User: The site on the copper chaperone CopZ from Spirochaetaceae mixes small and nonpolar residues with lysines and an arginine, across helices and loops. How can an antibody Fv cover the greasy patches without stranding polar groups?

Target: MGLFGLSRGSVEYRVPAMNCGHCEAKITGAVRGVAGVKKARASAPEKRLVLEYRGDTAPDLAAVNAVLKPLGFEAQPVQEQ

Starting Fv: VH: EVQLVESGGGLVQPGGSLRLSCAASEFTFSDYGMSWVRQAPGKGLEWVSVIYDPTRIYYADSVKGRFTISRDNSKNTLYLQMNSLRAEDTGVYYCARNDYTTLAYWGQGTLVTVSS VL: DIQMTQSPSSLSASVGDRVTITCQASQDILFFANWYQQKPGKAPKLLIFDAANLETGVPSRFSASGSGTDFTFTISSLQPEDIATYYCHQDLRPPFTFGQGTRLEIK

Here is the predicted structure of the unmutated complex.
């Protein structure tokens, strides 16, 4: 982990209201301002948002939703299993 | 085509109340956020409020605590309850449908006059 | 709150002229800028969304560009029916503020 210990990670969320390509761009644009987010990718067909981050701590879901909810979206944890 | 028709405007004294309605048709009302935007006479557009659902409601600071946005999806109707009205609330009130955050469709507006 | 400052506040131009209106956001709004047209006595109409995209049915003489804090709206060849007030608007964060407007008249 030392060489690759410039910490990075990825987290995935569901965004049920993401219905089109315009939604993808708005969602990824908005979450770029959330602390720790390095890169954001969104897929409307899959209704998924993937955030890549640097550091040991994933972006706070509440902080992600603080920017998404006013735009009419909401990120939700992906159910396991 | 999308139709939005505002009603309920009128003359009211300062401190009074009015309730505006916006009747929506030709789209699935519950699928969209809805907004109010106002315009004082001879002035520019001022965003007032948006509602997506009961847990996602946002207001301009100038109306917080005095105005309440709501919707009845079974009646395809958007509302704005305006309390403690002031002279600076005078203007035309438009409802608009959000295509997410963009206001693509607008009603014709209803005039609210707040005057002694 | 994010302030949107338009320039100029009013403008007179001749039919066929190129018209340019600018808008400056007080904070970085990425591409979250829109442009609305309001003709006298009418409701506003969306012309441009997401900084540069024409709404369906909007004539190609209208265009816009920009990102971050500086945005530009252009009418390439002014037509008589373009008499209106034009508003920029940000939709990154509430309150979703409008610019103060630019009143466009024909000489």
């Amino acid at each position: 982990m030392g060489l690759f210990g410039l910490s990075r990670g990825s987290v995935e969320y569901r965004v049920p209201a993401m219905n089109c390509g315009h939604c993808e761009a708005k969602i990824t644009g908005a979450v770029r301002g959330v602390a720790g987010v390095k890169k954001a990718r969104a897929s409307a067909p899959e209704k998924r948002l993937v955030l890549e981050y640097r550091g040991d701590t994933a972006p706070d879901l509440a902080a992600v939703n603080a920017v998404l909810k006013p735009l009419g979206f909401e990120a939700q944890p992906v159910q396991e299993q | 085509e999308v139709q939005l028709v505002e009603s309920g405007g009128g003359l009211v004294q300062p401190g009074g109340s009015l309730r505006l309605s916006c009747a929506a048709s030709e789209f699935t009302f519950s699928d969209y956020g809805m907004s109010w935007v106002r315009q004082a006479p001879g002035k520019g557009l001022e965003w007032v409020s948006v509602i997506y659902d009961p847990t996602r409601i946002y207001y301009a600071d100038s109306v917080k605590g005095r105005f309440t946005i709501s919707r009845d999806n079974s009646k395809n109707t958007l509302y704005l309850q305006m309390n403690s009205l002031r002279a600076e609330d005078t203007g035309v009130y438009y409802c608009a449908r959000n295509d997410y955050t963009t206001l693509a469709y607008w009603g014709q507006g209803t005039l609210v006059t707040v005057s002694s | 709150d994010i302030q949107m400052t338009q320039s100029p506040s009013s403008l007179s131009a001749s039919v066929g002229d190129r018209v340019t209106i600018t808008c400056q956001a007080s904070q970085d709004i990425l591409f979250f800028a829109n442009w609305y047209q309001q003709k006298p006595g009418k409701a506003p109409k969306l012309l441009i969304f997401d900084a540069a995209n024409l709404e369906t049915g909007v004539p190609s003489r209208f265009s816009a560009s920009g990102s971050g804090t500086d945005f530009t709206f252009t009418i390439s060849s002014l037509q008589p029916e373009d008499i209106a007030t034009y508003y920029c608007h940000q939709d990154l964060r509430p309150p979703f503020t409008f610019g103060q407007g630019t009143r466009l008249e024909i000489k």

Reply: The structures and binding outcomes here are all computational predictions, with no experimental measurement behind them. Binder residues carry HC or LC, for heavy or light chain, and all others belong to the target. Numbering is sequential along each chain.

User: Can a mutant with valine in place of HC Tyr100 and alanine in place of LC Phe31 out-bind the starting design?

Reply: Yes, it is predicted to, and it becomes the current lead. Valine gives up tyrosine's hydrogen bond to Asn19, keeps Cys23 and Phe73, and adds His22 and Lys26. LC Ala31 lets go of Ala25 and Lys26, while HC Asp99 gains a hydrogen bond to His22. The smaller side chains may let the HC loop settle closer.

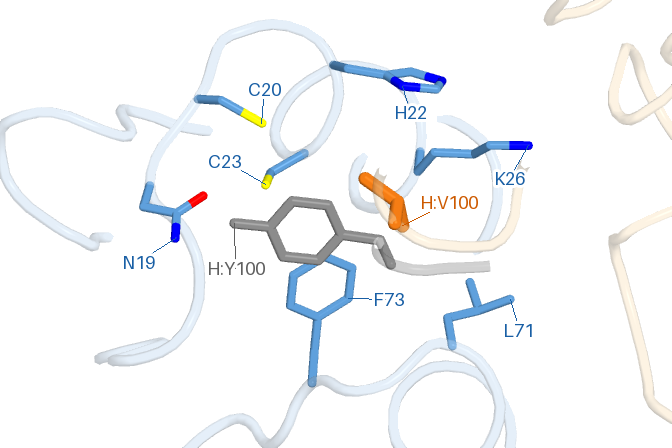
Valine in place of HC Tyr100 near His22, Cys23, Lys26 and Phe73, with the old side chain gray, the new one orange and target residues blue. Here and below, any dashes link polar atoms that lie close in one sampled model; a bond that most other predictions lack is treated as absent in the text.

User: Is a mutant with threonine in place of HC Tyr52 and glutamate in place of LC Asp91 predicted to be the better binder?

Reply: No, it is predicted to be far worse, with no reliable bound structure. In the current lead, HC Tyr52 covers Pro70, Leu71 and Gly72 and hydrogen-bonds to the Pro70 backbone. Threonine probably lacks that reach, and the longer glutamate may disturb the salt bridge from LC Asp91 to Lys26.

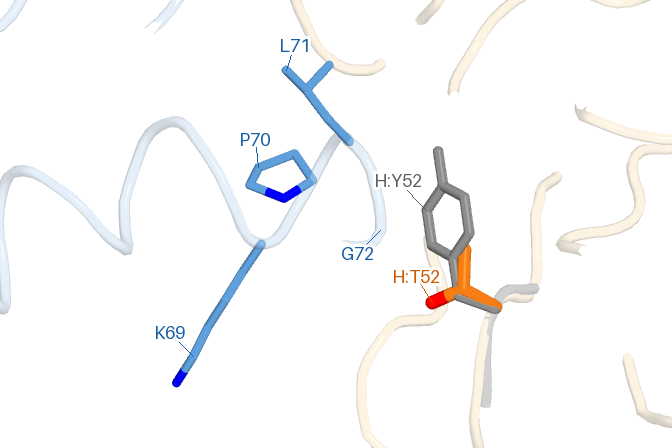
Threonine in place of HC Tyr52, laid onto the earlier pose beside Pro70, Leu71 and Gly72.

User: Assume tyrosine in place of HC Arg56 and phenylalanine in place of HC Val100. Is binding predicted to drop?

Reply: Yes, it is predicted to drop sharply, and the docking is uncertain. HC Arg56 lies along Lys69 and hydrogen-bonds to the backbone of Gly72 and Phe73, which tyrosine is unlikely to reproduce. Phenylalanine also changes the fit against Cys23 and Phe73.

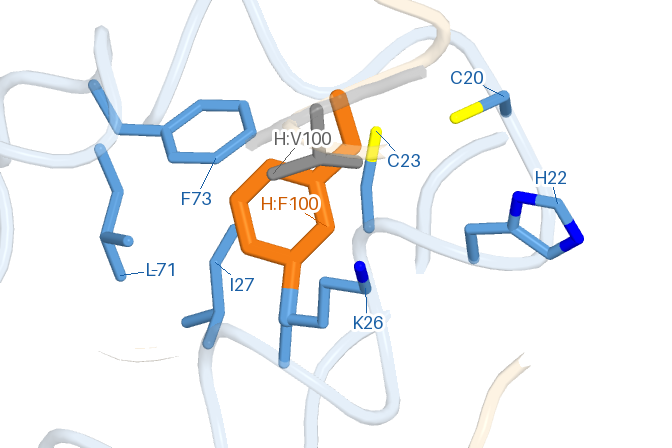
Phenylalanine in place of HC Val100 near His22, Cys23, Lys26 and Phe73.

User: What would you expect from asparagine in place of HC Tyr52 and tyrosine in place of HC Asp99?

Reply: Expect much weaker binding, with no dependable model of the complex. Asparagine can donate a hydrogen bond but offers little surface for Pro70 and Leu71. Replacing HC Asp99 also puts its hydrogen bond to His22 at risk.

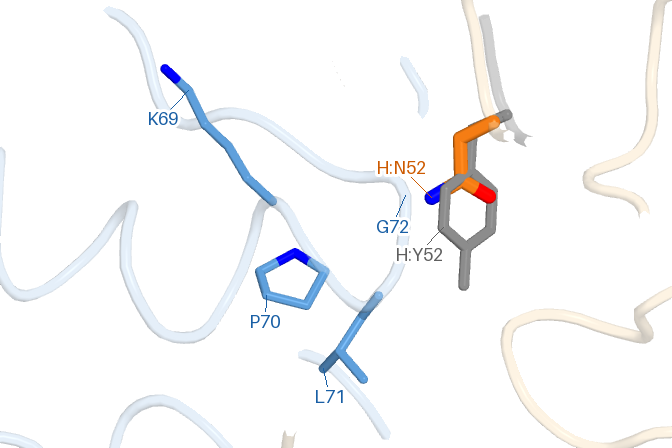
Asparagine in place of HC Tyr52 near Pro70, Leu71 and Gly72.

User: Can tyrosine in place of HC Arg56, phenylalanine in place of LC Leu30 and serine in place of LC Pro94 beat the current lead?

Reply: No, the mutant is predicted to fall far short, and its placement is unresolved. Arginine's backbone bonds are again at stake, as is the nonpolar contact of LC Pro94 with Pro70. LC Leu30 only grazes Gly29 and Ala30, so it has little contact to lose.

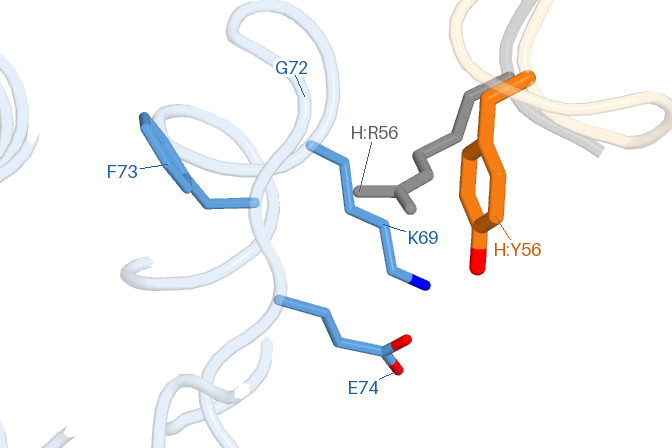
Tyrosine in place of HC Arg56, laid onto the earlier pose near Lys69, Gly72 and Phe73.

User: With phenylalanine in place of HC Tyr52, histidine in place of HC Val100 and phenylalanine in place of LC Ala31, is binding predicted to be better?

Reply: No, it is predicted to be worse. HC Phe52 still covers Pro70 through Gly72 but has no hydroxyl for the backbone bond. HC His100 adds Ala17 while leaving His22 and Lys26, and HC Asp99 loses His22 too. LC Phe31 regains Ala25 and Lys26, apparently without making up the difference.

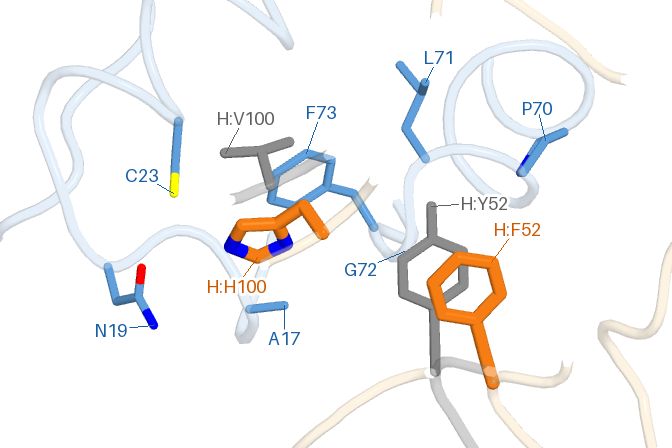
Histidine in place of HC Val100 and phenylalanine in place of HC Tyr52 near Ala17, Cys23, Pro70 and Phe73.

User: Assume proline in place of HC Tyr58, asparagine in place of LC Asp50 and tyrosine in place of LC Phe96. Does predicted binding drop?

Reply: Yes, steeply, and no trustworthy complex emerges. LC Asp50 hydrogen-bonds to His22 and forms a salt bridge with Lys26, which neutral asparagine cannot do. Proline removes a ring that rests on Pro70 and may distort the backbone. LC Phe96 only brushes Pro70, and the effect of its replacement cannot be separated.

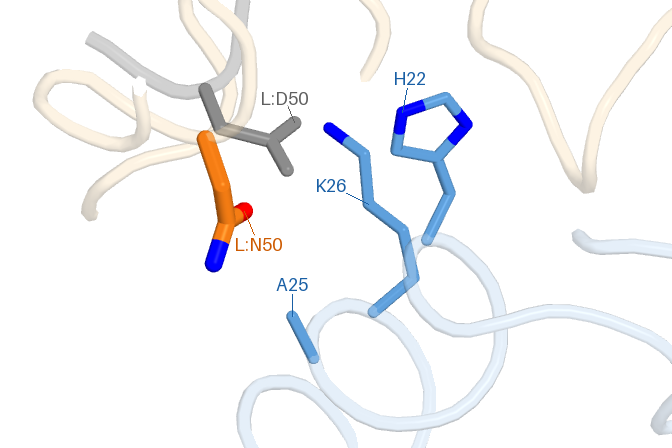
Asparagine in place of LC Asp50 near His22, Ala25 and Lys26.

User: What would you expect from leucine in place of LC Phe32 and glutamate in place of LC Asp50?

Reply: Expect far weaker binding, with the orientation in doubt. LC Phe32 spreads over Lys26, Gly29, Ala30 and Leu71, an area leucine may not cover. Glutamate keeps the charge, but its extra carbon could misalign it with Lys26 and His22.

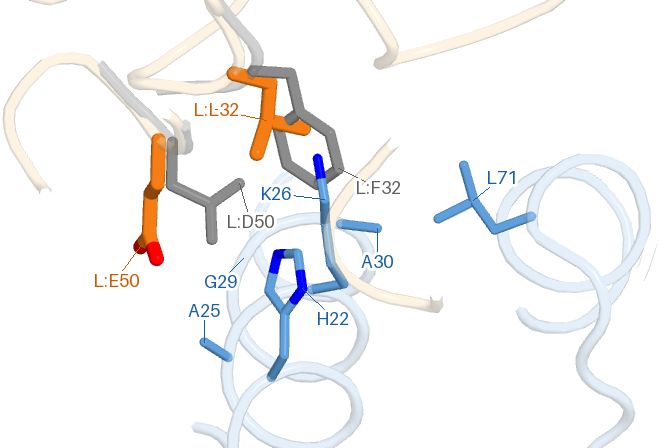
Leucine in place of LC Phe32 and glutamate in place of LC Asp50, laid onto the earlier pose near His22, Lys26, Ala30 and Leu71.

User: Can serine in place of HC Arg56, tryptophan in place of LC Phe49 and leucine in place of LC Phe96 out-bind the current lead?

Reply: No, the prediction falls well short and gives no credible docking. Serine is probably too short to reach the backbone that arginine binds. Tryptophan may crowd His22, where framework residue LC Phe49 rests, and leucine alters a marginal contact with Pro70.

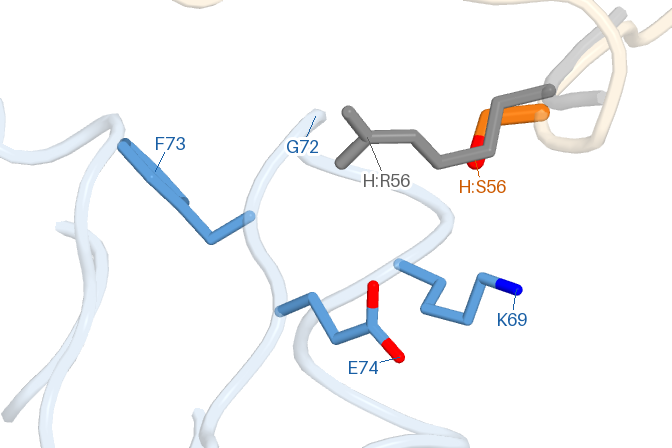
Serine in place of HC Arg56 near Lys69, Gly72 and Phe73.

User: Is a mutant with glutamine in place of HC Tyr52 and leucine in place of LC Asp50 predicted to bind better?

Reply: No, it is predicted to bind far worse, without a settled position. Glutamine lacks a ring to lay over Pro70 through Gly72, and leucine can neither pair with the charge of Lys26 nor hydrogen-bond to His22. Either loss could be responsible.

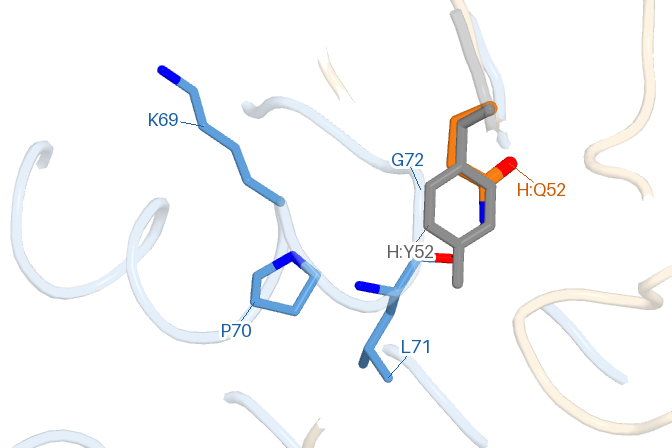
Glutamine in place of HC Tyr52 near Pro70, Leu71 and Gly72.

User: Assume leucine in place of HC Tyr52 and tyrosine in place of LC Phe32. Is binding predicted to drop?

Reply: Yes, a large drop is predicted, and the bound arrangement is unclear. Leucine is nonpolar but has no side-chain donor for the Pro70 backbone. The hydroxyl of LC Tyr32 may also lack room or a partner near Gly29, Ala30 and Leu71.

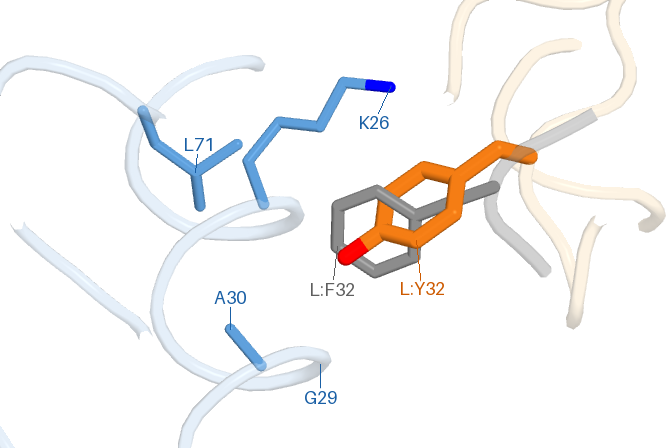
Tyrosine in place of LC Phe32 near Lys26, Gly29, Ala30 and Leu71.

User: What would you expect from tryptophan in place of HC Tyr52 and arginine in place of LC Leu30?

Reply: Expect stronger binding, probably, so this becomes the current lead. Tryptophan retains both the coverage of Pro70 through Gly72 and the Pro70 backbone bond, presumably through its ring NH. LC Phe96 picks up Leu71 as LC Phe32 releases it. However, HC Asp99 loses His22 and LC Arg30 sits near the like-charged Arg32, so the contacts do not fully explain the gain.

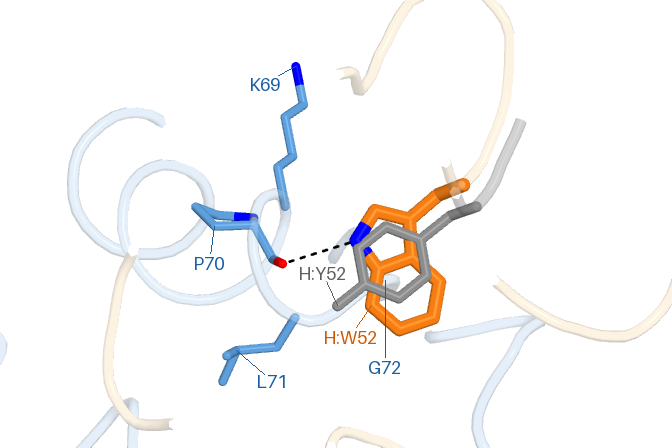
Tryptophan in place of HC Tyr52 near Pro70, Leu71 and Gly72.

User: Can histidine in place of HC Val100 and isoleucine in place of LC Arg30 beat the current lead?

Reply: No, the mutant is predicted to fall short. Isoleucine removes the like-charge pairing and touches Gly29 and Arg32. Histidine keeps Cys23 and trades His22, Lys26 and Phe73 for Cys20 and a hydrogen bond to Asn19. Meanwhile LC Phe32 slips off Gly29 and Ala30, and LC Asp50 loses its salt bridge to Lys26, which may outweigh the gains.

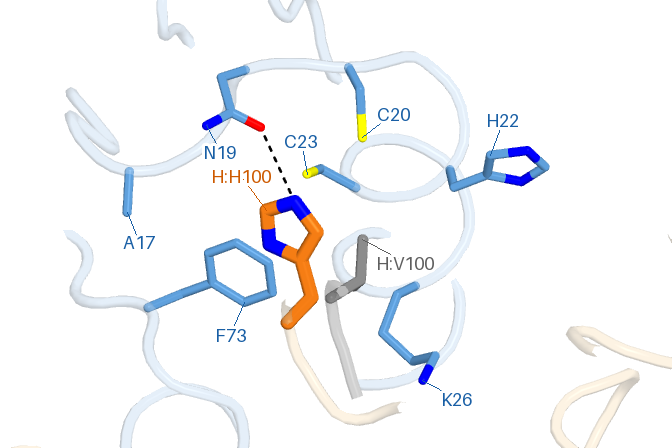
Histidine in place of HC Val100 near Asn19, Cys20, Cys23 and Phe73.

User: With phenylalanine in place of HC Trp52 and isoleucine in place of LC Arg30, is the mutant predicted to be better?

Reply: No, it is predicted to be far worse, and its docking is unreliable. Phenylalanine keeps a ring but cannot donate to the Pro70 backbone. Isoleucine appears in both this weaker mutant and the previous one, so it may share the cost.

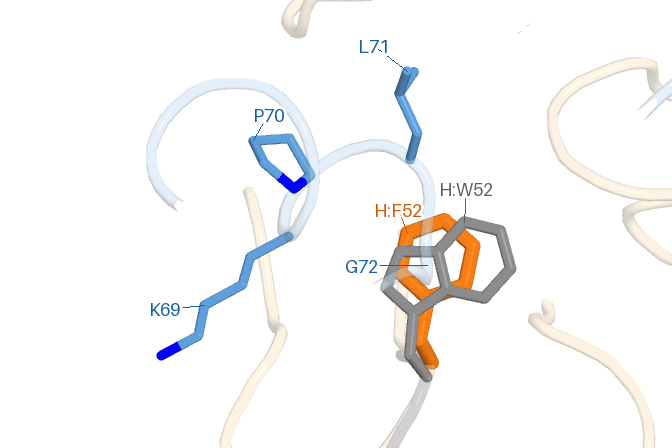
Phenylalanine in place of HC Trp52 near Pro70, Leu71 and Gly72.

User: Assume tryptophan in place of HC Tyr58 and glutamine in place of HC Val100. Does predicted binding drop?

Reply: Yes, markedly. HC Trp58 still meets Lys69 and Pro70, but HC Trp52 loses its packing against Pro70, perhaps through crowding. Glutamine keeps Cys23 and Phe73 but leaves His22 and Lys26, and LC Asp50 loses its hydrogen bond to His22. These modest changes only partly explain so large a fall.

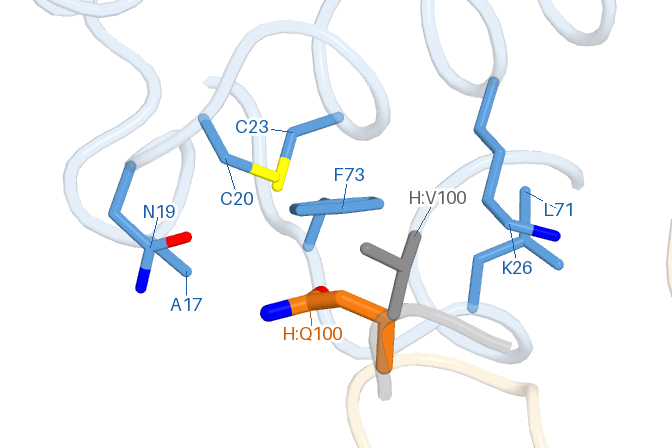
Glutamine in place of HC Val100 near Cys23, Lys26 and Phe73.

User: What would you expect from histidine in place of HC Val100, glycine in place of LC Asp91 and tyrosine in place of LC Phe96?

Reply: Expect stronger binding, probably, and all three substitutions carry forward. Histidine now hydrogen-bonds to the Leu71 backbone and rests against Phe73, while tyrosine trades contact with Leu71 for a bond to the Pro70 backbone. Glycine surrenders a salt bridge to Lys26 but may make room for them. HC His100 and LC Tyr96 each appear in weaker mutants too, so the benefit seems to depend on the combination.

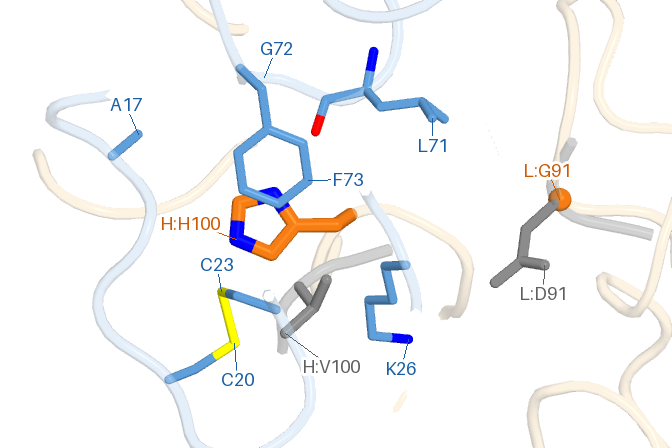
Histidine in place of HC Val100 and glycine in place of LC Asp91 near Lys26, Leu71 and Phe73.

User: Which design is best overall, and what does this target want?

Reply: That last mutant is best, with a confidently modelled interface and far better predicted binding than the start. It carries HC Trp52 and His100, with LC Arg30, Ala31, Gly91 and Tyr96.

Final Fv: VH: EVQLVESGGGLVQPGGSLRLSCAASEFTFSDYGMSWVRQAPGKGLEWVSVIWDPTRIYYADSVKGRFTISRDNSKNTLYLQMNSLRAEDTGVYYCARNDHTTLAYWGQGTLVTVSS VL: DIQMTQSPSSLSASVGDRVTITCQASQDIRAFANWYQQKPGKAPKLLIFDAANLETGVPSRFSASGSGTDFTFTISSLQPEDIATYYCHQGLRPPYTFGQGTRLEIK

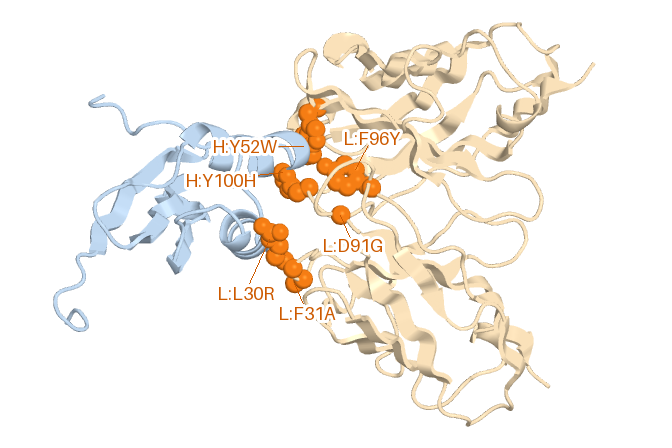
The whole final complex, with the target pale blue, the binder pale orange and side chains that differ from the start as orange spheres.

The predictions favor hydrogen-bond donors aimed at the backbone from Lys69 to Phe73. That means an aromatic donor at HC 52, arginine at HC 56, and HC His100 together with LC Tyr96 and Gly91. LC Arg30 similarly bonds to the backbone of Gly29 and Ala30 in the final model.

They also favor LC Asp50 and HC Thr101 as polar partners for Lys26, with LC Phe32 covering the helix beside it. LC Phe49 rests on His22, while HC Tyr58 and LC Pro94 cover Pro70.

The predictions argue against losing the ring or the donor at HC 52, and against replacing HC Arg56, HC Tyr58, LC Phe32 or LC Asp50, even conservatively. Since every mutant combines substitutions, these preferences for single positions remain inferences.